# Shaping a minibinder against a spore coat protein

How does a small protein grip a surface that is partly oily and partly charged? On this spore coat protein from Eubacteriales, the site mixes aromatic and aliphatic side chains with lysines, a histidine and an aspartate, spread over helices and a short loop.

The target, which may be one domain of the full protein: MAAGEKQLDSGNLKVLKDQIGYEALMNKKFNDCSGKCGDIQIKNLCSEAAQVHRQNFVSLKTYLDSHQ

The starting minibinder, 84 residues long: PIFSPAEAIEGFVGDDPADRRDPDTAKVVLALTRAAYRTEEGRREFAAWFRRAARRSPASTAFVLRVVRRNDRDVYDRVVRDVA

Computed backbone of the complex, before any changes:
Amino acid sequence: MAAGEKQLDSGNLKVLKDQIGYEALMNKKFNDCSGKCGDIQIKNLCSEAAQVHRQNFVSLKTYLDSHQ
Amino acid sequence: PIFSPAEAIEGFVGDDPADRRDPDTAKVVLALTRAAYRTEEGRREFAAWFRRAARRSPASTAFVLRVVRRNDRDVYDRVVRDVA
């Protein structure tokens, strides 16, 4: 991802928006898994992965918003 | 409601290649396959799911086998014996 540019060109914008969508999707999938699994080790693994994808989503969304 | 390991795996390993590139997906798939193989009921349910999924999405079941083979050869051998 090309951080540091004050404005995003159309190609970089598409890549960024696609990645934001991916992070949101993976966050949802791991949260769903955590809620559905009874095994505590698997629930924790899913919750940790969900948190990483949520943090990635927030970081990318904040970057996008600050550049338009 | 609590999903069996086989039901949970189906939500992760659809036909979307992006899911299979996520390293956390691989970790969860391994953990779910191991969980399934802790009981006879889970083992049978996993094998039945695997056979159905192999018809719909061979790439998804190949991914599961690659993950399990790389990380747990004992479970891998049991899966192959059940689904071969």

All structures and binding effects here are model predictions, and experiments might show something different. Each variant is made from the best design so far, called the parent, and compared with it. Substitutions are always in the binder.

## 1. Asp24 to Leu

The starting design cannot be placed reliably on the target, so Asp24, in its third helix, has no contacts to inspect. What happens when it becomes Leu?

Result: The variant ranks far higher and becomes the parent. Leu24 rests against the target's Phe30, Ala49 and Val52. This nonpolar patch probably welcomes leucine, whereas a carboxylate would give up its water for little in return.

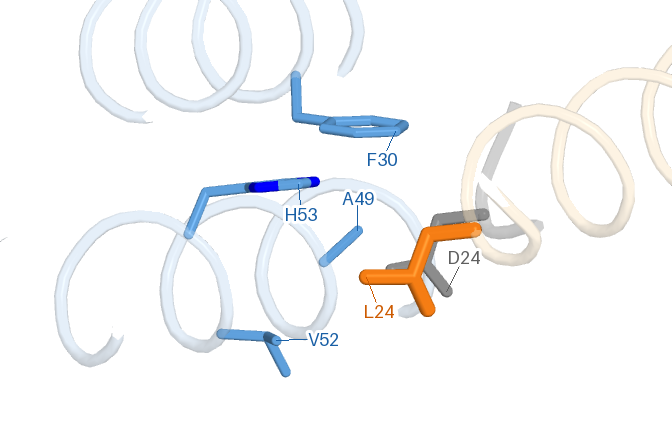
Asp24 to Leu, with the old side chain in gray, the new one in orange, and target Phe30, Ala49, Val52 and His53 in blue. In every panel, a dashed line is a polar contact in that particular model; the discussion ignores those that don't recur across predictions.

## 2. Leu24 to Ala

Leu24 touches the target's Phe30, Ala49 and Val52. How does the smaller Ala compare?

Result: It scores below the parent, so Leu24 stays. Ala24 reaches only target Phe30, which suggests that a side chain needs length as well as nonpolar character to cover this patch.

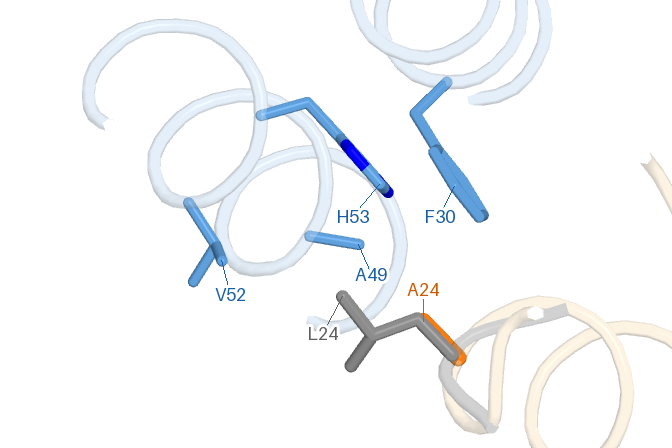
Leu24 to Ala beside target Phe30, Ala49, Val52 and His53.

## 3. Asp22 to Glu and Arg38 to Val

Asp22, in a binder loop, hydrogen-bonds to target His53, while Arg38, in the third helix, forms a salt bridge with target Asp39. What if they become Glu and Val, respectively?

Result: The pair is predicted to impair binding severely and is dropped. The binder no longer has a dependable pose. Valine cannot form the salt bridge, and glutamate may misplace the hydrogen bond, but their effects cannot be separated here.

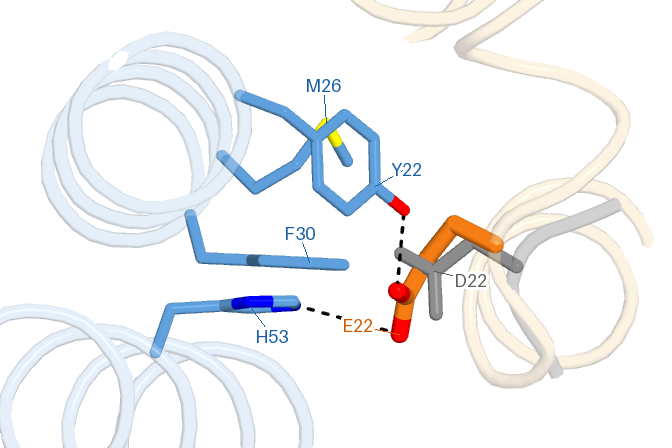
Asp22 to Glu near target Tyr22, Met26, Phe30 and His53.

## 4. Ala35 to Met

Ala35, in the third helix, only grazes target Ile42. What does the longer Met do there?

Result: This variant ranks far lower, and Ala35 is retained. With no convincing model of the complex, there are no contacts to explain the loss, though methionine may simply lack room.

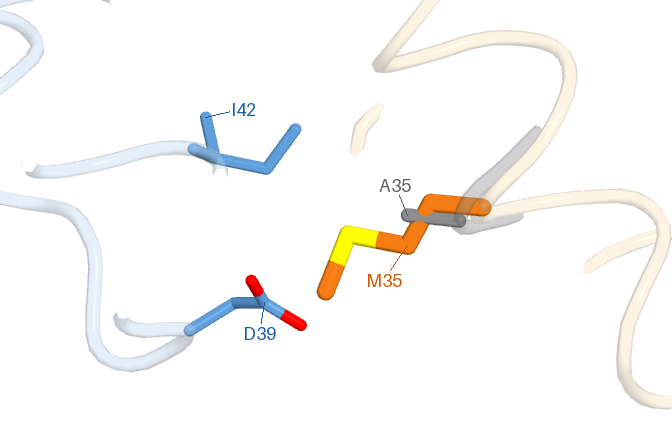
Ala35 to Met with target Asp39 and Ile42.

## 5. Asp19 to Ala

Asp19, in the second helix, makes a salt bridge with target Lys29. How does the design fare with Ala instead?

Result: The substitution is predicted to improve binding and is carried forward. Ala19 lies against target Met26 and Lys29. The binder's Gly11 backbone now hydrogen-bonds to that lysine, and its Asp22 gains packing and a hydrogen bond with target Tyr22. The salt bridge may have been worth less than the fit its removal allows.

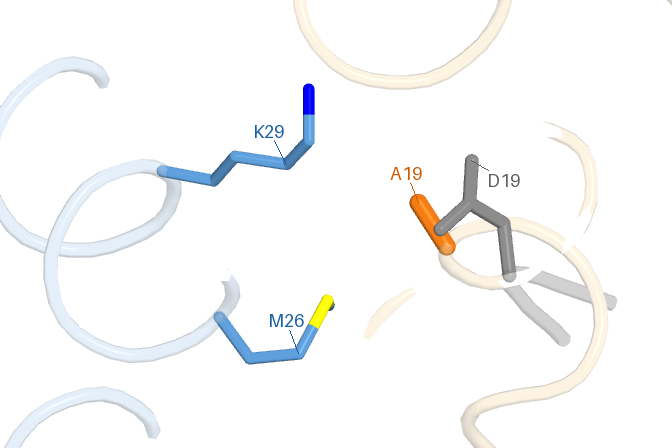
Asp19 to Ala next to target Met26 and Lys29.

## 6. Phe12 to Tyr

Phe12, in the first helix, sits against target Lys29, Phe30 and Cys33. What follows when Tyr adds a hydroxyl to the ring?

Result: The variant is expected to be a much weaker binder and is set aside. Its placement on the target becomes uncertain. The extra length and polarity plausibly fit poorly in a largely nonpolar contact.

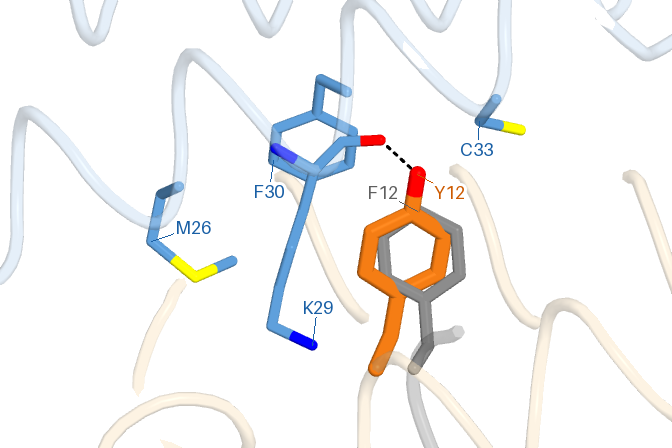
Phe12 to Tyr among target Met26, Lys29, Phe30 and Cys33.

## 7. Ala18 to Leu and Arg38 to Lys

Ala18, in the second helix, touches target Tyr22, and Arg38 pairs with target Asp39. What comes of putting Leu at 18 and Lys at 38?

Result: The combination scores below the parent, and neither substitution is kept. Leu18 still meets target Tyr22, and binder Phe3 picks up target Cys37, but Lys38 finds no lasting partner. Lysine may lack arginine's reach and geometry for the salt bridge, although Leu18 could also contribute to the loss.

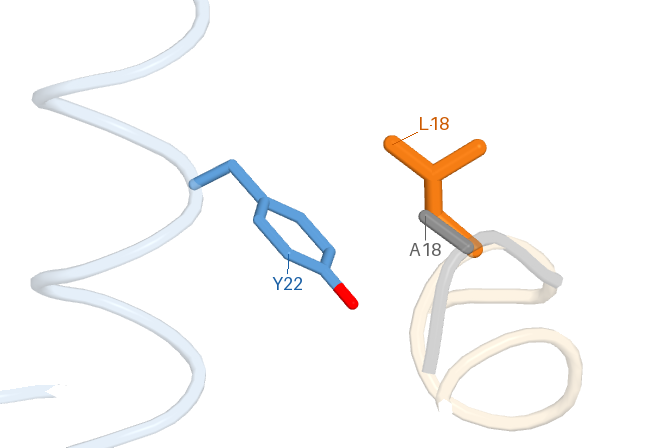
Ala18 to Leu beside target Tyr22.

## 8. Val28 to Phe

Val28, in the third helix, nestles against target Phe30, Leu45 and Cys46. How does an aromatic Phe suit this spot?

Result: It is predicted to be very harmful, so Val28 stays. Phe28 keeps target Phe30 and Cys46 but trades Leu45 for Cys33. Binder Ile2, Phe3 and Phe12 gain contacts, while binder Ala19, Asp22 and Ala31 lose theirs with target Lys29, Met26 and Ile42, respectively. The bulky ring seems to push the binder out of register.

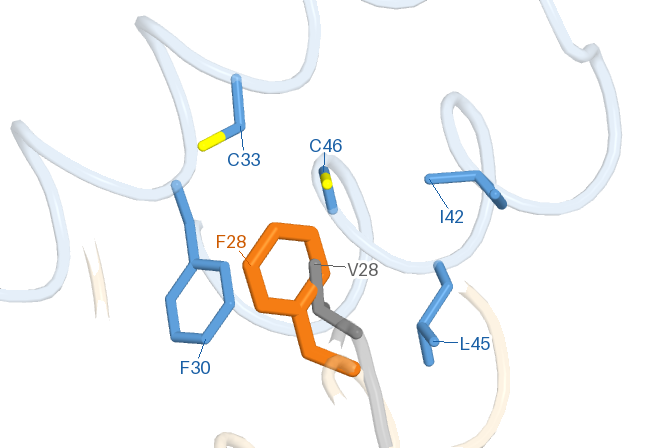
Val28 to Phe among target Phe30, Cys33, Ile42, Leu45 and Cys46.

## 9. Asp16 to Asn

Asp16, in a binder loop, leans on target Leu25. What is the effect of Asn, similar in shape but uncharged?

Result: The variant ranks lower and is dropped. Asn16 only brushes target Tyr22, Leu25, Met26 and Lys29. Binder Ala19 and Asp22 lose packing, although Phe3 gains target Cys37. The negative charge may help position this loop near target Lys29.

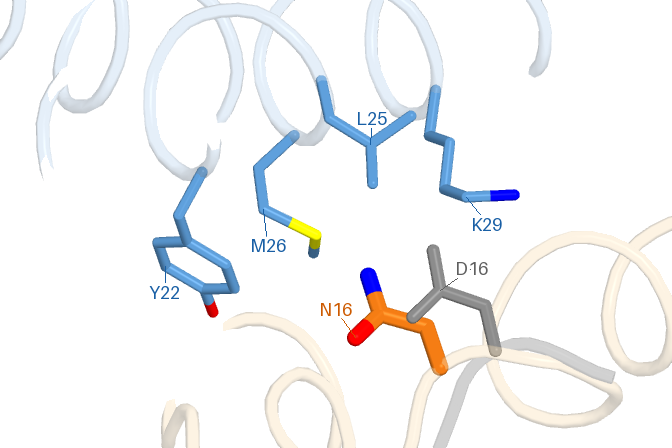
Asp16 to Asn with target Tyr22, Leu25, Met26 and Lys29.

## 10. Leu24 to Val

Leu24 spans target Phe30, Ala49 and Val52. What changes with Val, which branches closer to the backbone?

Result: Valine is predicted to impair binding, and Leu24 remains. Val24 keeps target Phe30 and Ala49 but meets Leu45 in place of Val52, while binder Asp22 shifts its packing from target Tyr22 to Phe30. As with alanine, shorter reach is the likely problem.

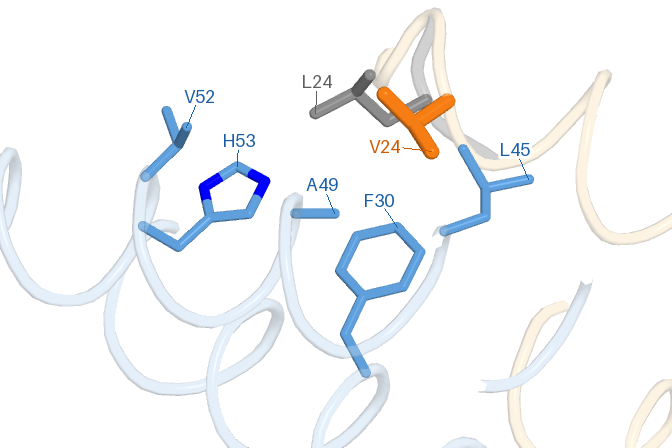
Leu24 to Val near target Phe30, Leu45, Ala49, Val52 and His53.

## 11. Asp22 to Trp and Leu32 to Lys

Binder Asp22 hydrogen-bonds to target Tyr22 and His53 and rests on that tyrosine and Met26. Leu32, in the third helix, covers target Ile42. What happens with Trp at 22 and Lys at 32?

Result: The pair scores far below the parent and is discarded. No trustworthy pose emerges. Tryptophan cannot accept hydrogen bonds as aspartate does, and lysine brings charge to an oily contact, so either or both could be responsible.

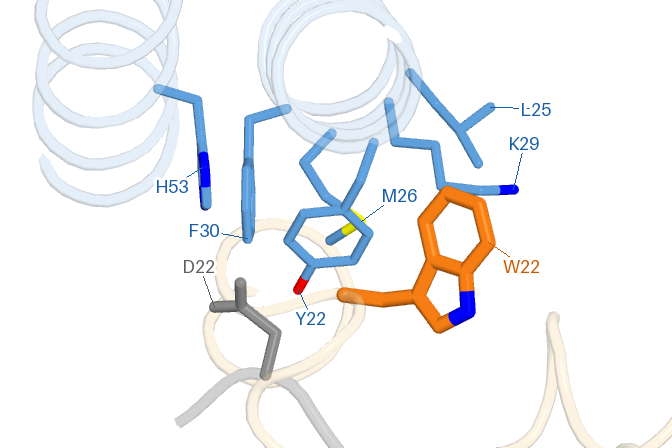
Asp22 to Trp, overlaid on the parent's pose, with target Tyr22, Leu25, Met26, Lys29, Phe30 and His53.

## 12. Lys27 to Glu

Lys27, in the third helix, lies along target Leu45. What does reversing its charge with Glu do?

Result: A much weaker binder is expected, so Lys27 stays. Glu27 still touches target Leu45, and the contacts do not explain the drop. A longer-range electrostatic effect is one possibility.

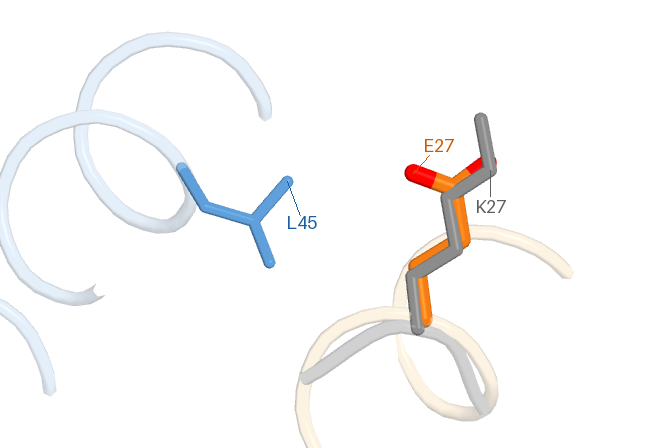
Lys27 to Glu beside target Leu45.

## 13. Ala8 to Leu

Ala8, in the first helix, makes only glancing contact with target Lys36 and Cys37. How does the larger Leu fare?

Result: The substitution is predicted to be helpful and joins the parent. Leu8 settles against target Cys33, Lys36 and Cys37, probably filling space beside the cysteines and the hydrocarbon stem of the lysine.

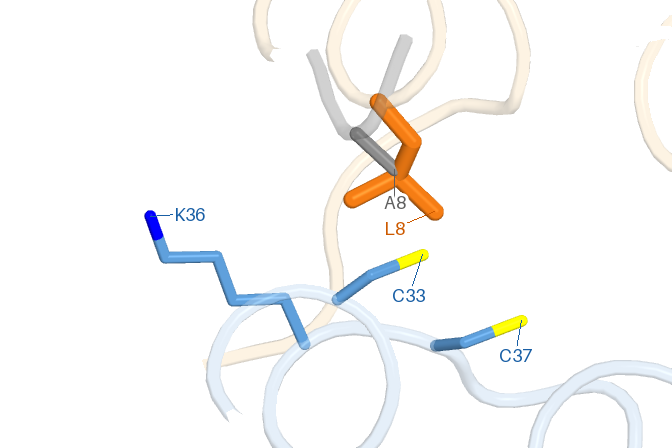
Ala8 to Leu with target Cys33, Lys36 and Cys37.

## 14. Phe12 to Leu and Thr25 to Val

Phe12 contacts target Lys29, Phe30 and Cys33, while Thr25, in the binder's third helix, skims target Met26 and Phe30. What if they become Leu and Val, respectively?

Result: The variant ranks higher, and both substitutions are carried forward. Leu12 keeps the same partners, and Val25 presses on target Phe30. Binder Leu24 gains target His53, while binder Ala19 and Asp22 give up packing around target Met26. Replacing threonine's hydroxyl with a methyl may suit the aromatic neighbor, but neither substitution can be credited alone.

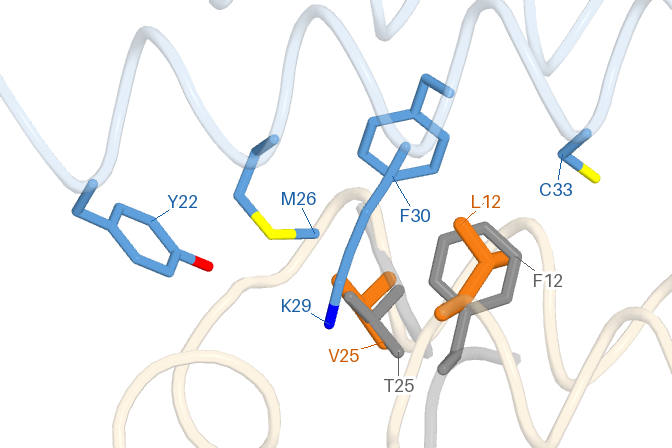
Phe12 to Leu and Thr25 to Val near target Tyr22, Met26, Lys29, Phe30 and Cys33.

## 15. Leu12 to Tyr

Leu12 now covers target Lys29, Phe30 and Cys33. How does Tyr behave in this altered parent?

Result: It scores below leucine, which stays. Tyr12 keeps those partners, adds target Met26 and hydrogen-bonds to the backbone of target Lys29. The added contacts apparently do not repay the cost of accommodating a larger, more polar side chain.

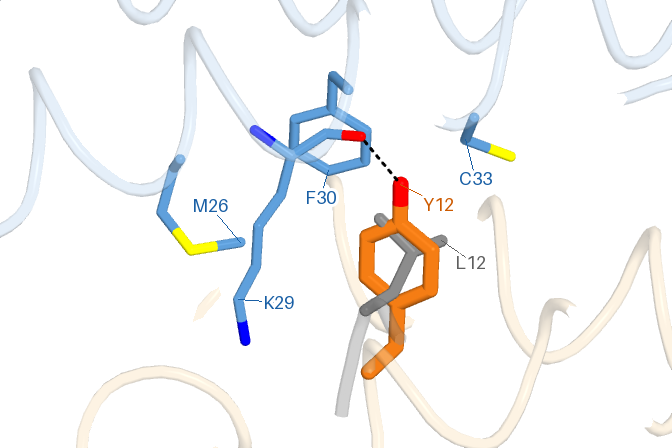
Leu12 to Tyr among target Met26, Lys29, Phe30 and Cys33.

## 16. Pro1 to Met

Pro1, at the binder's N-terminus, scarcely reaches target Lys36. What is the effect of Met here?

Result: The substitution is predicted to be harmless but brings no clear gain, so the parent stands. Met1 only grazes target Gly35 and Lys36, suggesting that this position is peripheral.

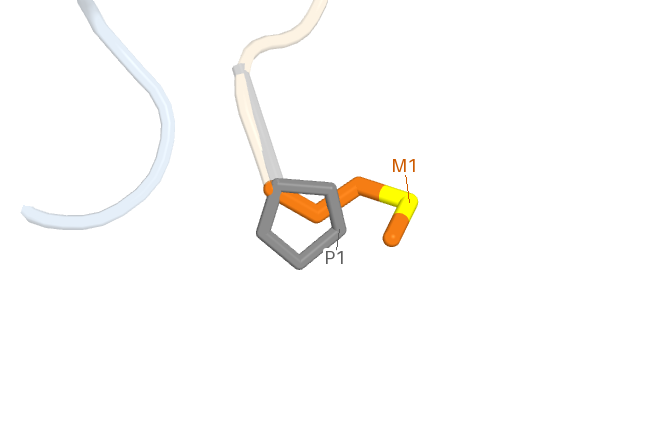
Pro1 to Met, with no target residue close enough to be drawn.

## 17. Ala31 to Phe

Ala31, in the third helix, touches target Ile42. What happens when it grows to Phe?

Result: The variant ranks about level with the parent, which keeps Ala31. Phe31 spreads over target Gln41, Ile42 and Leu45. There seems to be room for a ring, yet the broader contact brings no predicted benefit.

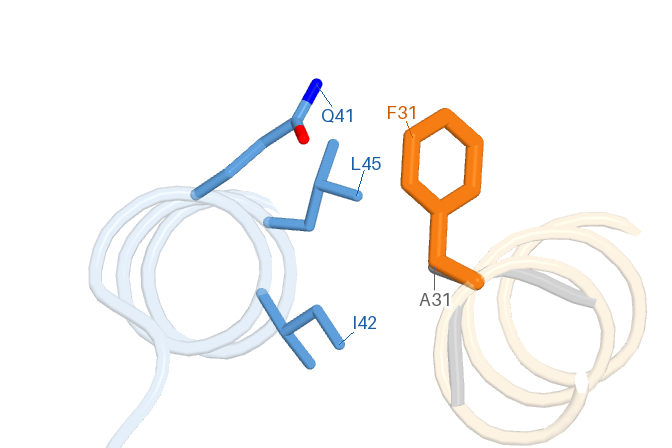
Ala31 to Phe beside target Gln41, Ile42 and Leu45.

## 18. Phe3 to Tyr

Phe3, in a binder loop, rests on target Lys36, and their backbones share a hydrogen bond. How does Tyr compare?

Result: The two score about the same, and Phe3 is retained. Tyr3 preserves both interactions, so its hydroxyl probably remains in water.

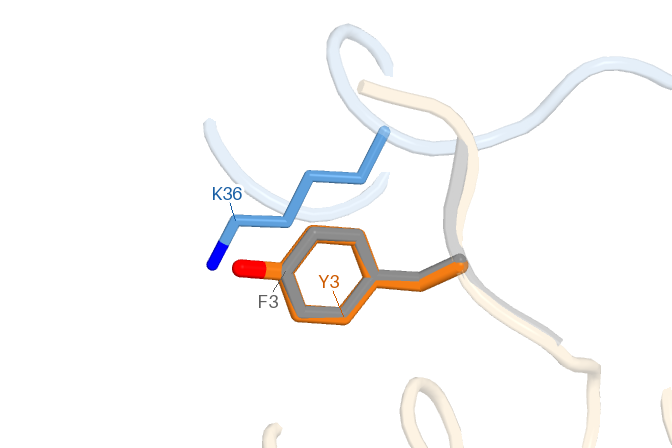
Phe3 to Tyr next to target Lys36.

## 19. Asp22 to Glu

Binder Asp22 hydrogen-bonds to target Tyr22 and His53 and lies against the tyrosine. What does Glu do as the only substitution?

Result: It is predicted to impair binding, so Asp22 stays. Glu22 hydrogen-bonds to and rests on target His53 but loses Tyr22, and binder Leu24 loses the histidine. Target Lys29 trades its bond to binder Gly11 for one to the Leu12 backbone and a salt bridge with Asp16. The shorter aspartate seems better sized to engage both target rings.

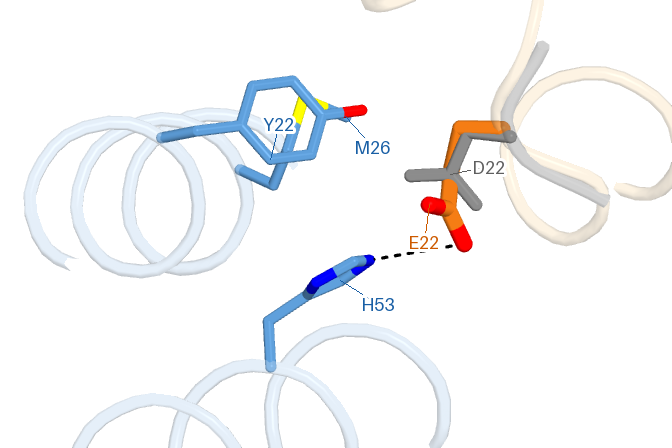
Asp22 to Glu with target Tyr22, Met26 and His53.

## What this target wants from a binder

The best design is variant 14, which combines Ala8 to Leu, Phe12 to Leu, Asp19 to Ala, Asp24 to Leu and Thr25 to Val. It ranks far higher than the start, and its interface is predicted with confidence.

Its sequence: PIFSPAELIEGLVGDDPAARRDPLVAKVVLALTRAAYRTEEGRREFAAWFRRAARRSPASTAFVLRVVRRNDRDVYDRVVRDVA

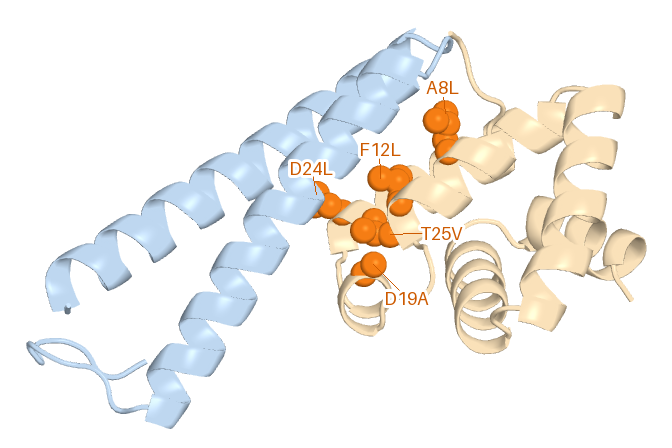
The final complex, with the target in pale blue, the binder in pale orange and side chains that differ from the start as orange spheres.

The predictions favor medium-sized aliphatic side chains around target Phe30, supplied by binder Leu12, Leu24, Val25 and Val28. Binder Leu8 extends this cover to target Cys33 and Cys37, while binder Lys27 lies on target Leu45, and Ala31 and Leu32 on target Ile42.

Around that core, the favored design makes precise polar contacts: Asp22 to target Tyr22 and His53, Arg38 to target Asp39, and backbone bonds from Phe3 and Gly11 to target Lys36 and Lys29. The case for Arg38 is less certain, since it changes only alongside other residues. The predictions also prefer Asp to Asn at binder position 16, and Ala to Asp at 19.

They disfavor Asp or a side chain shorter than Leu at 24, Tyr at 12, Glu at 22 or 27, and added bulk at 28 or 35. Binder positions 1, 3 and 31 tolerate the larger residues tried, without predicted gain.